The target is a MafI family immunity protein from Mycobacteriaceae.

Target sequence: MSSSELSDVAWDLVEHCRAALSIPELNTAFVRLGVGDYSEAMVVALKSLTRSAGPPLTDQLLARLTSVEQTYHVEREFSELLAAAPRSG

Starting antibody Fv, numbered sequentially along each chain: VH: QVQLVQSGAEVKKPGASVKVSCKASGYTSTRDFINWVRQAPGQGLEWMGWIMPGHGVTDYAQKVQGRVTMTADTSTSTAYMDLRSLRSDDTAVYYCARLAGSSLVGGLDVWGQGTTVTVSS VL: DIVMTQTPLSLSVTPGQPASISCKSSQSLAQILTPDSLYWYLQKPGQPPQLLIYEASNRFSGVPDRFSGSGSGTDFTLKISRVEAEDVGIYYCMQHPQTPLTFGQGTKVEIK

A model of the two together, with the target as the first chain:
Amino acid sequence: MSSSELSDVAWDLVEHCRAALSIPELNTAFVRLGVGDYSEAMVVALKSLTRSAGPPLTDQLLARLTSVEQTYHVEREFSELLAAAPRSG
Amino acid sequence: QVQLVQSGAEVKKPGASVKVSCKASGYTSTRDFINWVRQAPGQGLEWMGWIMPGHGVTDYAQKVQGRVTMTADTSTSTAYMDLRSLRSDDTAVYYCARLAGSSLVGGLDVWGQGTTVTVSS
Amino acid sequence: DIVMTQTPLSLSVTPGQPASISCKSSQSLAQILTPDSLYWYLQKPGQPPQLLIYEASNRFSGVPDRFSGSGSGTDFTLKISRVEAEDVGIYYCMQHPQTPLTFGQGTKVEIK
């Protein structure tokens, strides 16, 4: 996975979770994306899915997030949130 | 190919407001941030804040929090910085600069030409 | 806020000689998934700043190979292997792992 795909996955995840994010959470996520802290941005977005009835992860997005997990040494919190995230169908 | 073109110089009295424009041309993205950075005469660079034009998200430096508003008009590809309650120490060149949110480079890769704002009684 | 400290604040260099500028951050700039977000800019007289080095060590497009960046964590260095007249100006480091984005004080490079 390239650095541009990491950036794209992080941006796409935040957009996917947009409706489940509060205004302060969305602002935090975009600030973190802007400074290149993709790990924190993705964690904020995934937390929104476990707390609220947000849109479940699509198969495509889940596969891309799993690829992040397999490519990088991610923190335990990311992996736990990803495992707990609701999935579509 | 992205270019940022700013509005012209301004002379203001203390207590007034100034609004500087920054028009983007060429390729732009909804993931771009327009940053505002100022430079007082003979001094270094000071970040004032940014706006993400596609979403309207802003973040302001604490020193100018409450006196600054950053806005964008996506139909004209123009960002604005409105600084109110001007003081003499707001005299500076004000730059807009792009942060491309999905670029492998990052950082402020494109800068406007600068807008001189002079605040004097 | 992350404080960026540059040394020296001024350099007077004979043409063709090397120059070295240090930038130290008050907090580590290391990121979990991406390289250290440390940037170097040159502001030539009468011009806006221009990007030289991104992510601590990568030359931006069009930057001559006499410029190199190195370092990690809190300690970063910009080197110019052979200073030329066109390299005159003020050099700034900048961090952006967190807002506010902050710059070093600047290092003025002059030809003696």
């Amino acid at each position: 996975m390239s650095s541009s795909e990491l950036s794209d996955v992080a941006w796409d995840l935040v957009e996917h979770c947009r409706a489940a994010l509060s205004i302060p959470e969305l602002n935090t996520a975009f600030v973190r994306l802007g400074v290149g802290d993709y790990s924190e941005a993705m964690v904020v977005a995934l937390k929104s899915l476990t707390r609220s009835a947000g849109p479940p992860l699509t198969d495509q997005l889940l596969a891309r997030l799993t690829s992040v997990e397999q490519t990088y040494h991610v923190e335990r919190e990311f992996s736990e949130l990803l495992a707990a995230a609701p999935r579509s169908g | 190919q992205v270019q940022l073109v700013q509005s012209g110089a301004e002379v203001k009295k203390p207590g007034a407001s100034v609004k500087v424009s920054c028009k983007a041309s060429g390729y732009t993205s909804t993931r771009d941030f327009i940053n505002w950075v100022r430079q007082a005469p003979g001094q270094g660079l000071e970040w004032m804040g940014w706006i993400m034009p596609g979403h309207g998200v802003t973040d302001y430096a604490q020193k100018v929090q409450g006196r600054v508003t950053m806005t964008a008009d996506t139909s004209t590809s123009t960002a604005y910085m409105d600084l109110r309650s001007l003081r003499s120490d707001d005299t500076a060149v004000y730059y807009c600069a792009r942060l491309a949110g999905s670029s492998l480079v990052g950082g402020l890769d494109v800068w406007g030409q600068g807008t001189t704002v002079t605040v004097s009684s | 806020d992350i404080v960026m400290t540059q040394t020296p604040l001024s350099l007077s260099v004979t043409p063709g000689q090397p120059a070295s500028i240090s930038c130290k951050s008050s907090q580590s700039l290391a990121q979990i998934l991406t390289p250290d977000s440390l940037y170097w800019y040159l502001q030539k007289p009468g011009q806006p700043p221009q990007l030289l080095i991104y992510e601590a060590s990568n030359r931006f497009s069009g930057v001559p190979d006499r410029f190199s960046g190195s370092g990690s964590g809190t300690d970063f260095t910009l080197k110019i292997s052979r200073v030329e007249a066109e390299d005159v100006g003020i050099y700034y480091c900048m961090q952006h792992p967190q807002t506010p984005l902050t710059f070093g004080q600047g290092t003025k490079v002059e030809i003696k």

All structures and binding effects described here were computed, and none was measured.

The first step, light H96→K in CDR-L3, was predicted to bind far better than the start and became the running best. Histidine had rested against target V35 and hydrogen-bonded to its backbone; lysine kept the contact without the bond. Elsewhere, heavy R31 moved a salt bridge from target D8 to E15, and heavy W50 lost contact with target V35. These shifts did not clearly explain so large a gain.

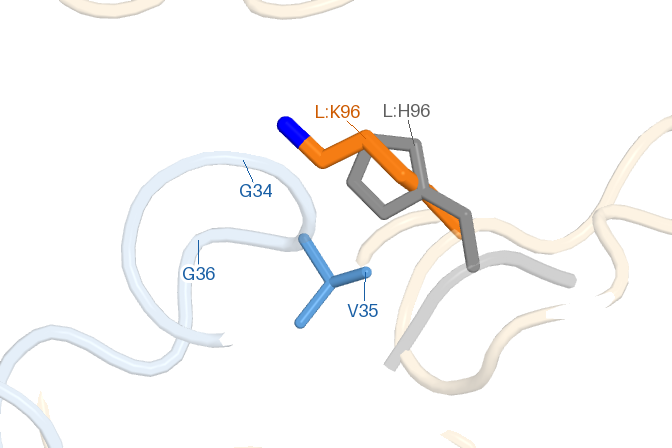
Light H96→K beside target G34, V35 and G36, with the old side chain gray, the new one orange and target residues blue. These views use one predicted model apiece and draw its polar contacts as dashes; the text follows the consensus of the predictions, so the two can differ.

With heavy L104→D in CDR-H3, the design was predicted to bind better, and the edit was carried forward. Both side chains lay against target S3 and S4, but aspartate plausibly suited these small polar residues better than leucine did. Heavy S102 also gained a hydrogen bond to target D8.

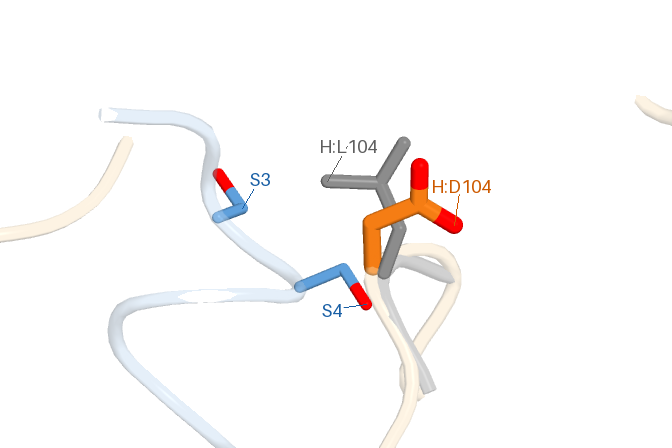
Heavy L104→D beside target S3 and S4.

Light K96→D was predicted to bind far worse than the running best, so lysine stayed. Aspartate only grazed target V35, and three links disappeared: heavy R31 to target E15, heavy S102 to target D8, and light Q31 to the target V35 backbone. The order of lysine, histidine and aspartate suggested that reach, positive charge or both mattered here.

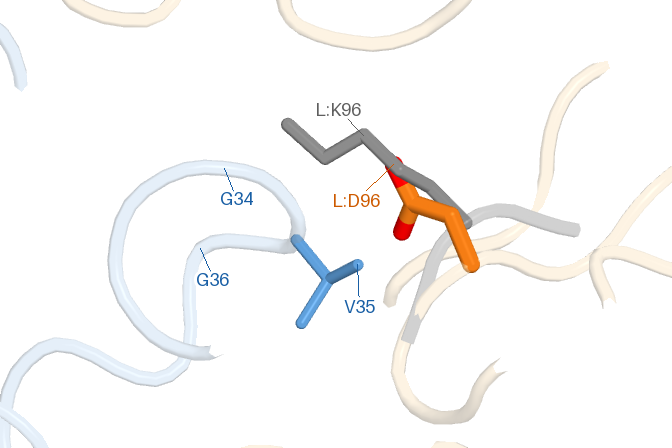
Light K96→D beside target G34, V35 and G36.

The next step paired heavy H55→Y in CDR-H2 with light I32→K in CDR-L1; it was predicted to bind better and became the running best. Tyrosine traded histidine's hydrogen bond to target R18 for one to E15, kept the contact with F30, and also leaned against E15 and R18. Isoleucine had simply touched target E75, whereas lysine formed a salt bridge with it and reached target S39. Either the larger ring or the new charge pair could have helped, and neither was tested alone.

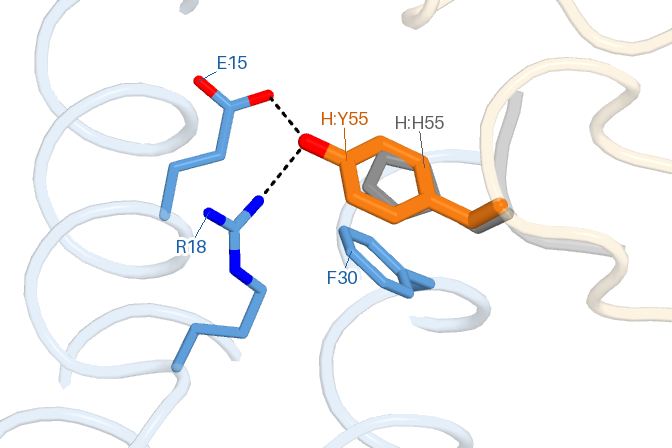
Heavy H55→Y with target E15, R18 and F30.

Heavy R31→I, in CDR-H1, was predicted to bind far worse and was dropped. Isoleucine still met target W11 but could not replace arginine's salt bridges to target D12 and E15. Heavy Y55 also stopped leaning on target E15, and heavy G101 lost its backbone hydrogen bond to target S7. The likely cost was removing a positive charge from an acidic helix face.

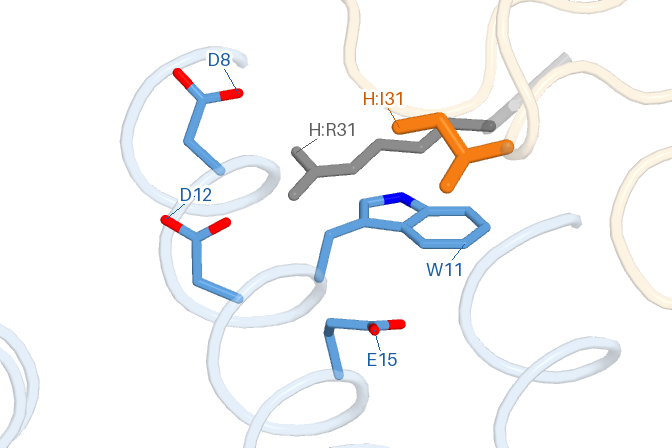
Heavy R31→I with target D8, W11, D12 and E15.

Combining heavy S102→H in CDR-H3 with light T99→I in CDR-L3 left predicted binding about the same, and neither was kept. Serine had hydrogen-bonded to target D8 and touched W11, while histidine only brushed D8. Isoleucine settled against target V31 more firmly than threonine had, and heavy V57 lost contact with target N27. The effects may have cancelled, or each may have been small.

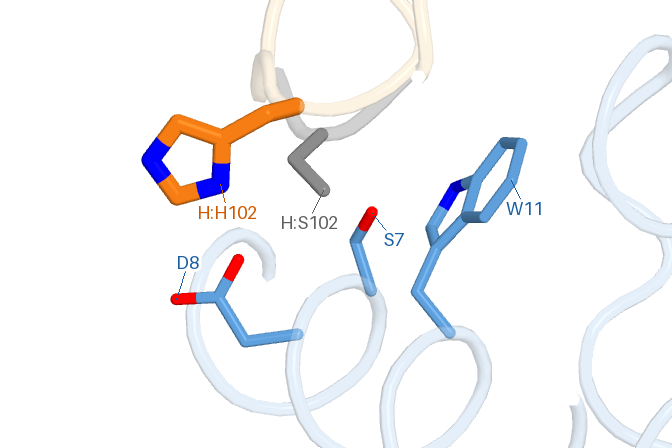
Heavy S102→H near target S7, D8 and W11.

A variant carrying heavy R31→Y and light Q31→S in CDR-L1 was predicted to bind far worse, leaving the running best in place. Tyrosine retained the contact with target W11 but neither salt bridge, and the shorter serine lost glutamine's hydrogen bond to the target V35 backbone. Heavy Y55, G101 and S102 lost contacts too. The missing arginine could have been enough, judging from heavy R31→I, but the light edit's share was unresolved.

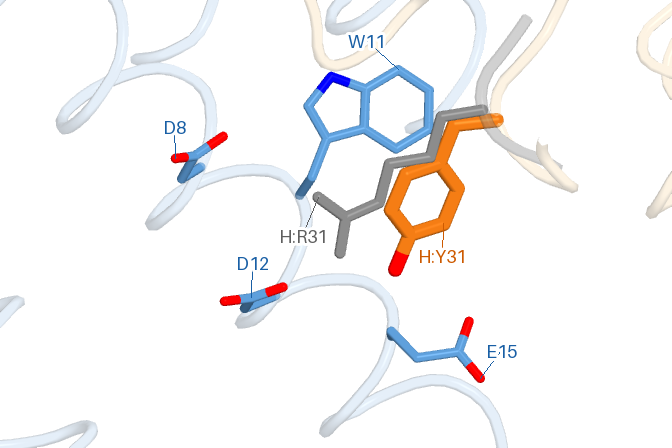
Heavy R31→Y with target D8, W11, D12 and E15.

Light L33→Y in CDR-L1 was predicted to bind about as well as the running best and was not adopted. The ring kept leucine's contacts with target L6, S39 and Y72 and added V74, while heavy G101 lost its bond to target S7. There appeared to be room for a larger side chain, with little reward for filling it.

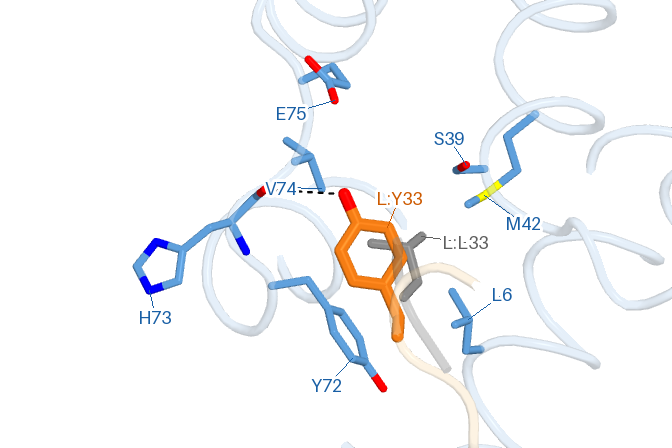
Light L33→Y among target residues including L6, S39, Y72 and V74.

Together, heavy R31→H and light Q98→M in CDR-L3 gave a design predicted to bind far worse, and both were discarded. Histidine, shorter than arginine and mostly neutral, touched target W11 without bridging to D12 or E15. The bond from heavy S102 to target D8 also went. Methionine, like glutamine, hardly reached target V35, which made the heavy edit the likelier cause.

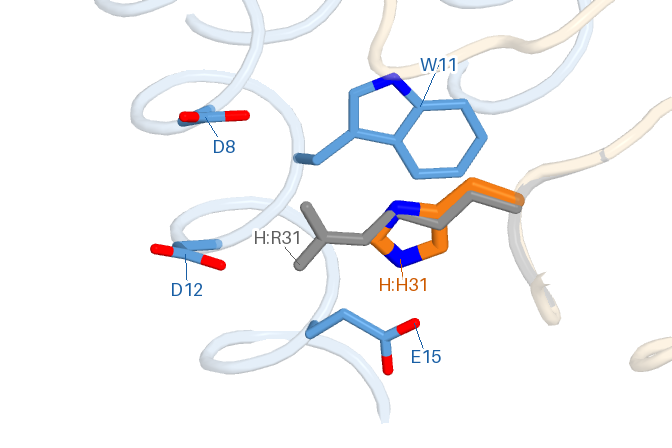
Heavy R31→H with target D8, W11, D12 and E15.

Light L33→F made no appreciable difference to predicted binding, so leucine remained. Like tyrosine, phenylalanine added target V74 to the contacts with L6, S39 and Y72, this time with no loss elsewhere. Leucine probably already supplied the nonpolar surface this patch could use.

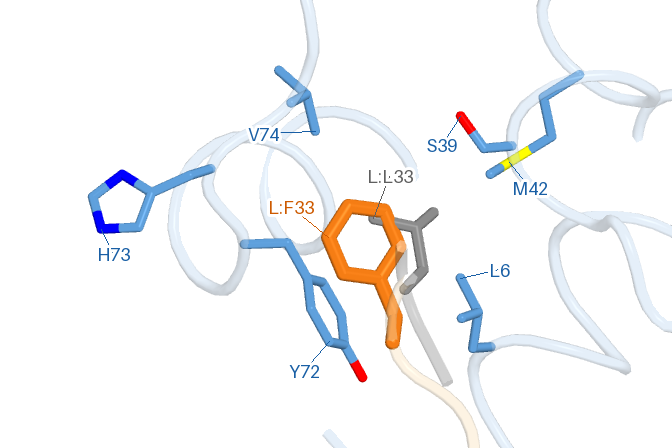
Light L33→F among target residues including L6, S39, Y72 and V74.

After heavy F33→N in CDR-H1 and light P97→M in CDR-L3, the design was predicted to bind worse and was set aside. Phenylalanine had covered target W11 and G34, whereas asparagine only skimmed G34. Light M97 gained a backbone hydrogen bond to target R32, which proline had scarcely contacted. Several other contacts shifted, with heavy M52 leaving target W11 and heavy Y55 reaching it. Losing the aromatic ring was a plausible cause, though the pairing prevented a firm assignment.

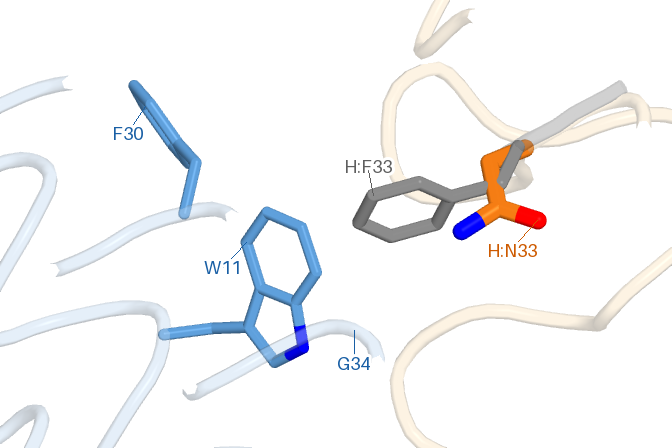
Heavy F33→N beside target W11, F30 and G34.

Heavy R31→H with heavy G101→S in CDR-H3 was predicted to bind far worse, and the running best stood. Histidine again kept target W11 and lost the salt bridges. Glycine had bonded through its backbone to target S7 and W11; serine bonded to both, and also to target Y38 and the target L33 backbone. Heavy D104 gained a bond to the target S4 backbone, while heavy S102 lost its bond to target D8. The added hydrogen bonds apparently could not make up for the lost charge pairing.

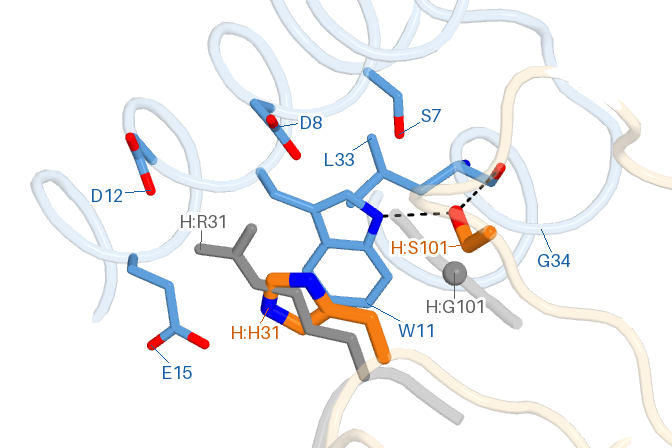
Heavy G101→S and heavy R31→H with target residues including S7, W11, D12, E15 and L33.

For heavy F33→Y, predicted binding was essentially unchanged, and phenylalanine was retained. Tyrosine preserved the contacts with target W11 and G34, reached F30, and hydrogen-bonded to the backbones of target F30 and G34. Those bonds may only have repaid the cost of taking a hydroxyl out of water.

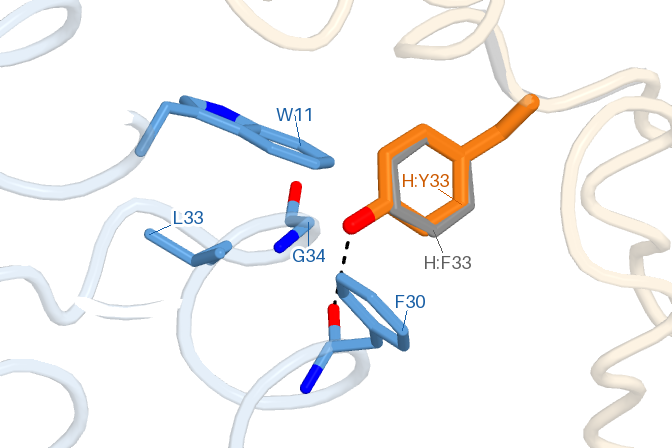
Heavy F33→Y beside target W11, F30, L33 and G34.

The step joining heavy S103→P in CDR-H3 to light P97→K was predicted to bind about equally well, and neither edit was carried forward. Both positions were at the fringe of the interface before and after, which probably explained their tolerance. Light K96 exchanged its target V35 contact for a hydrogen bond to the target G34 backbone, and heavy G101 lost its bond to target S7.

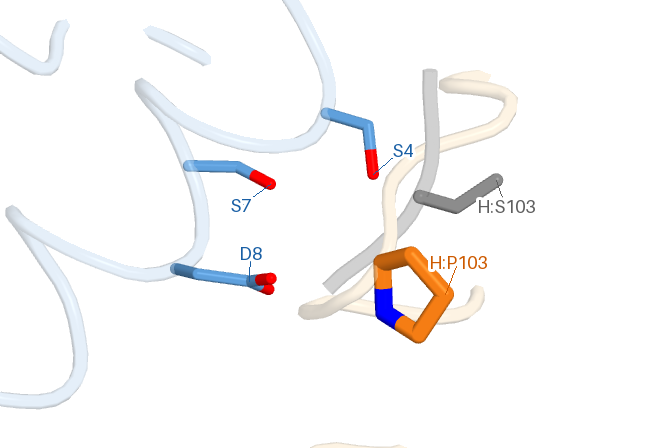
Heavy S103→P near target S4, S7 and D8.

Heavy S102→A was predicted to bind much like the running best, which kept its serine. Alanine held the contact with target W11 but had no hydroxyl for target D8, suggesting that this hydrogen bond contributed little.

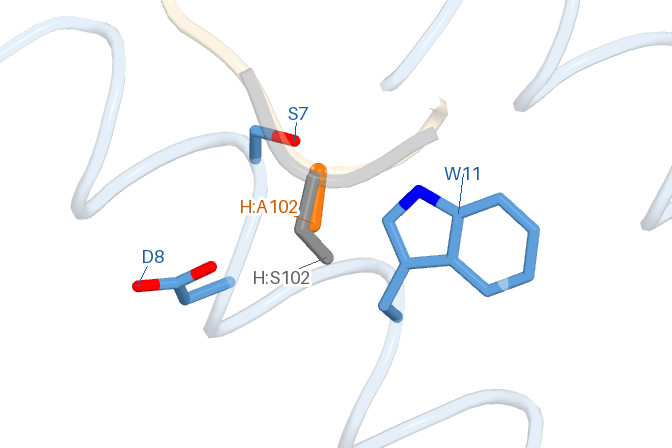
Heavy S102→A near target S7, D8 and W11.

The best design overall carried light H96→K, light I32→K, heavy L104→D and heavy H55→Y. It was predicted to bind far better than the start, with a confidently modelled interface.

Final sequence: VH: QVQLVQSGAEVKKPGASVKVSCKASGYTSTRDFINWVRQAPGQGLEWMGWIMPGYGVTDYAQKVQGRVTMTADTSTSTAYMDLRSLRSDDTAVYYCARLAGSSDVGGLDVWGQGTTVTVSS VL: DIVMTQTPLSLSVTPGQPASISCKSSQSLAQKLTPDSLYWYLQKPGQPPQLLIYEASNRFSGVPDRFSGSGSGTDFTLKISRVEAEDVGIYYCMQKPQTPLTFGQGTKVEIK

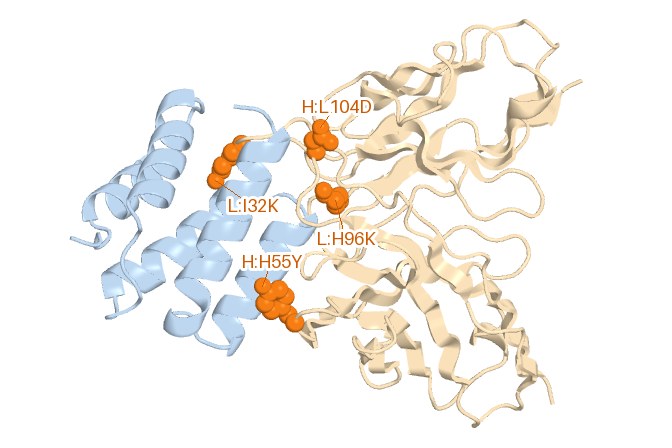
The whole final complex, with the target pale blue, the binder pale orange and side chains differing from the start as orange spheres.

The predictions favored a binder that matched the target's acidic residues while covering its W11 and its F30 to V35 stretch. The clearest preferences were arginine at heavy 31, bridging target D12 and E15, and lysine at light 96, beside target V35. Aspartate was preferred over leucine at heavy 104, facing target S3 and S4. With less certainty, because the evidence came from paired edits, they favored an aromatic ring at heavy 33, and tyrosine at heavy 55 together with lysine at light 32, near target E15 and E75 respectively. Leucine or an aromatic ring served equally at light 33.

The changes to avoid were an uncharged residue at heavy 31, aspartate at light 96 and probably a small polar residue at heavy 33. Extra contacts or hydrogen bonds alone were no assurance of better predicted binding.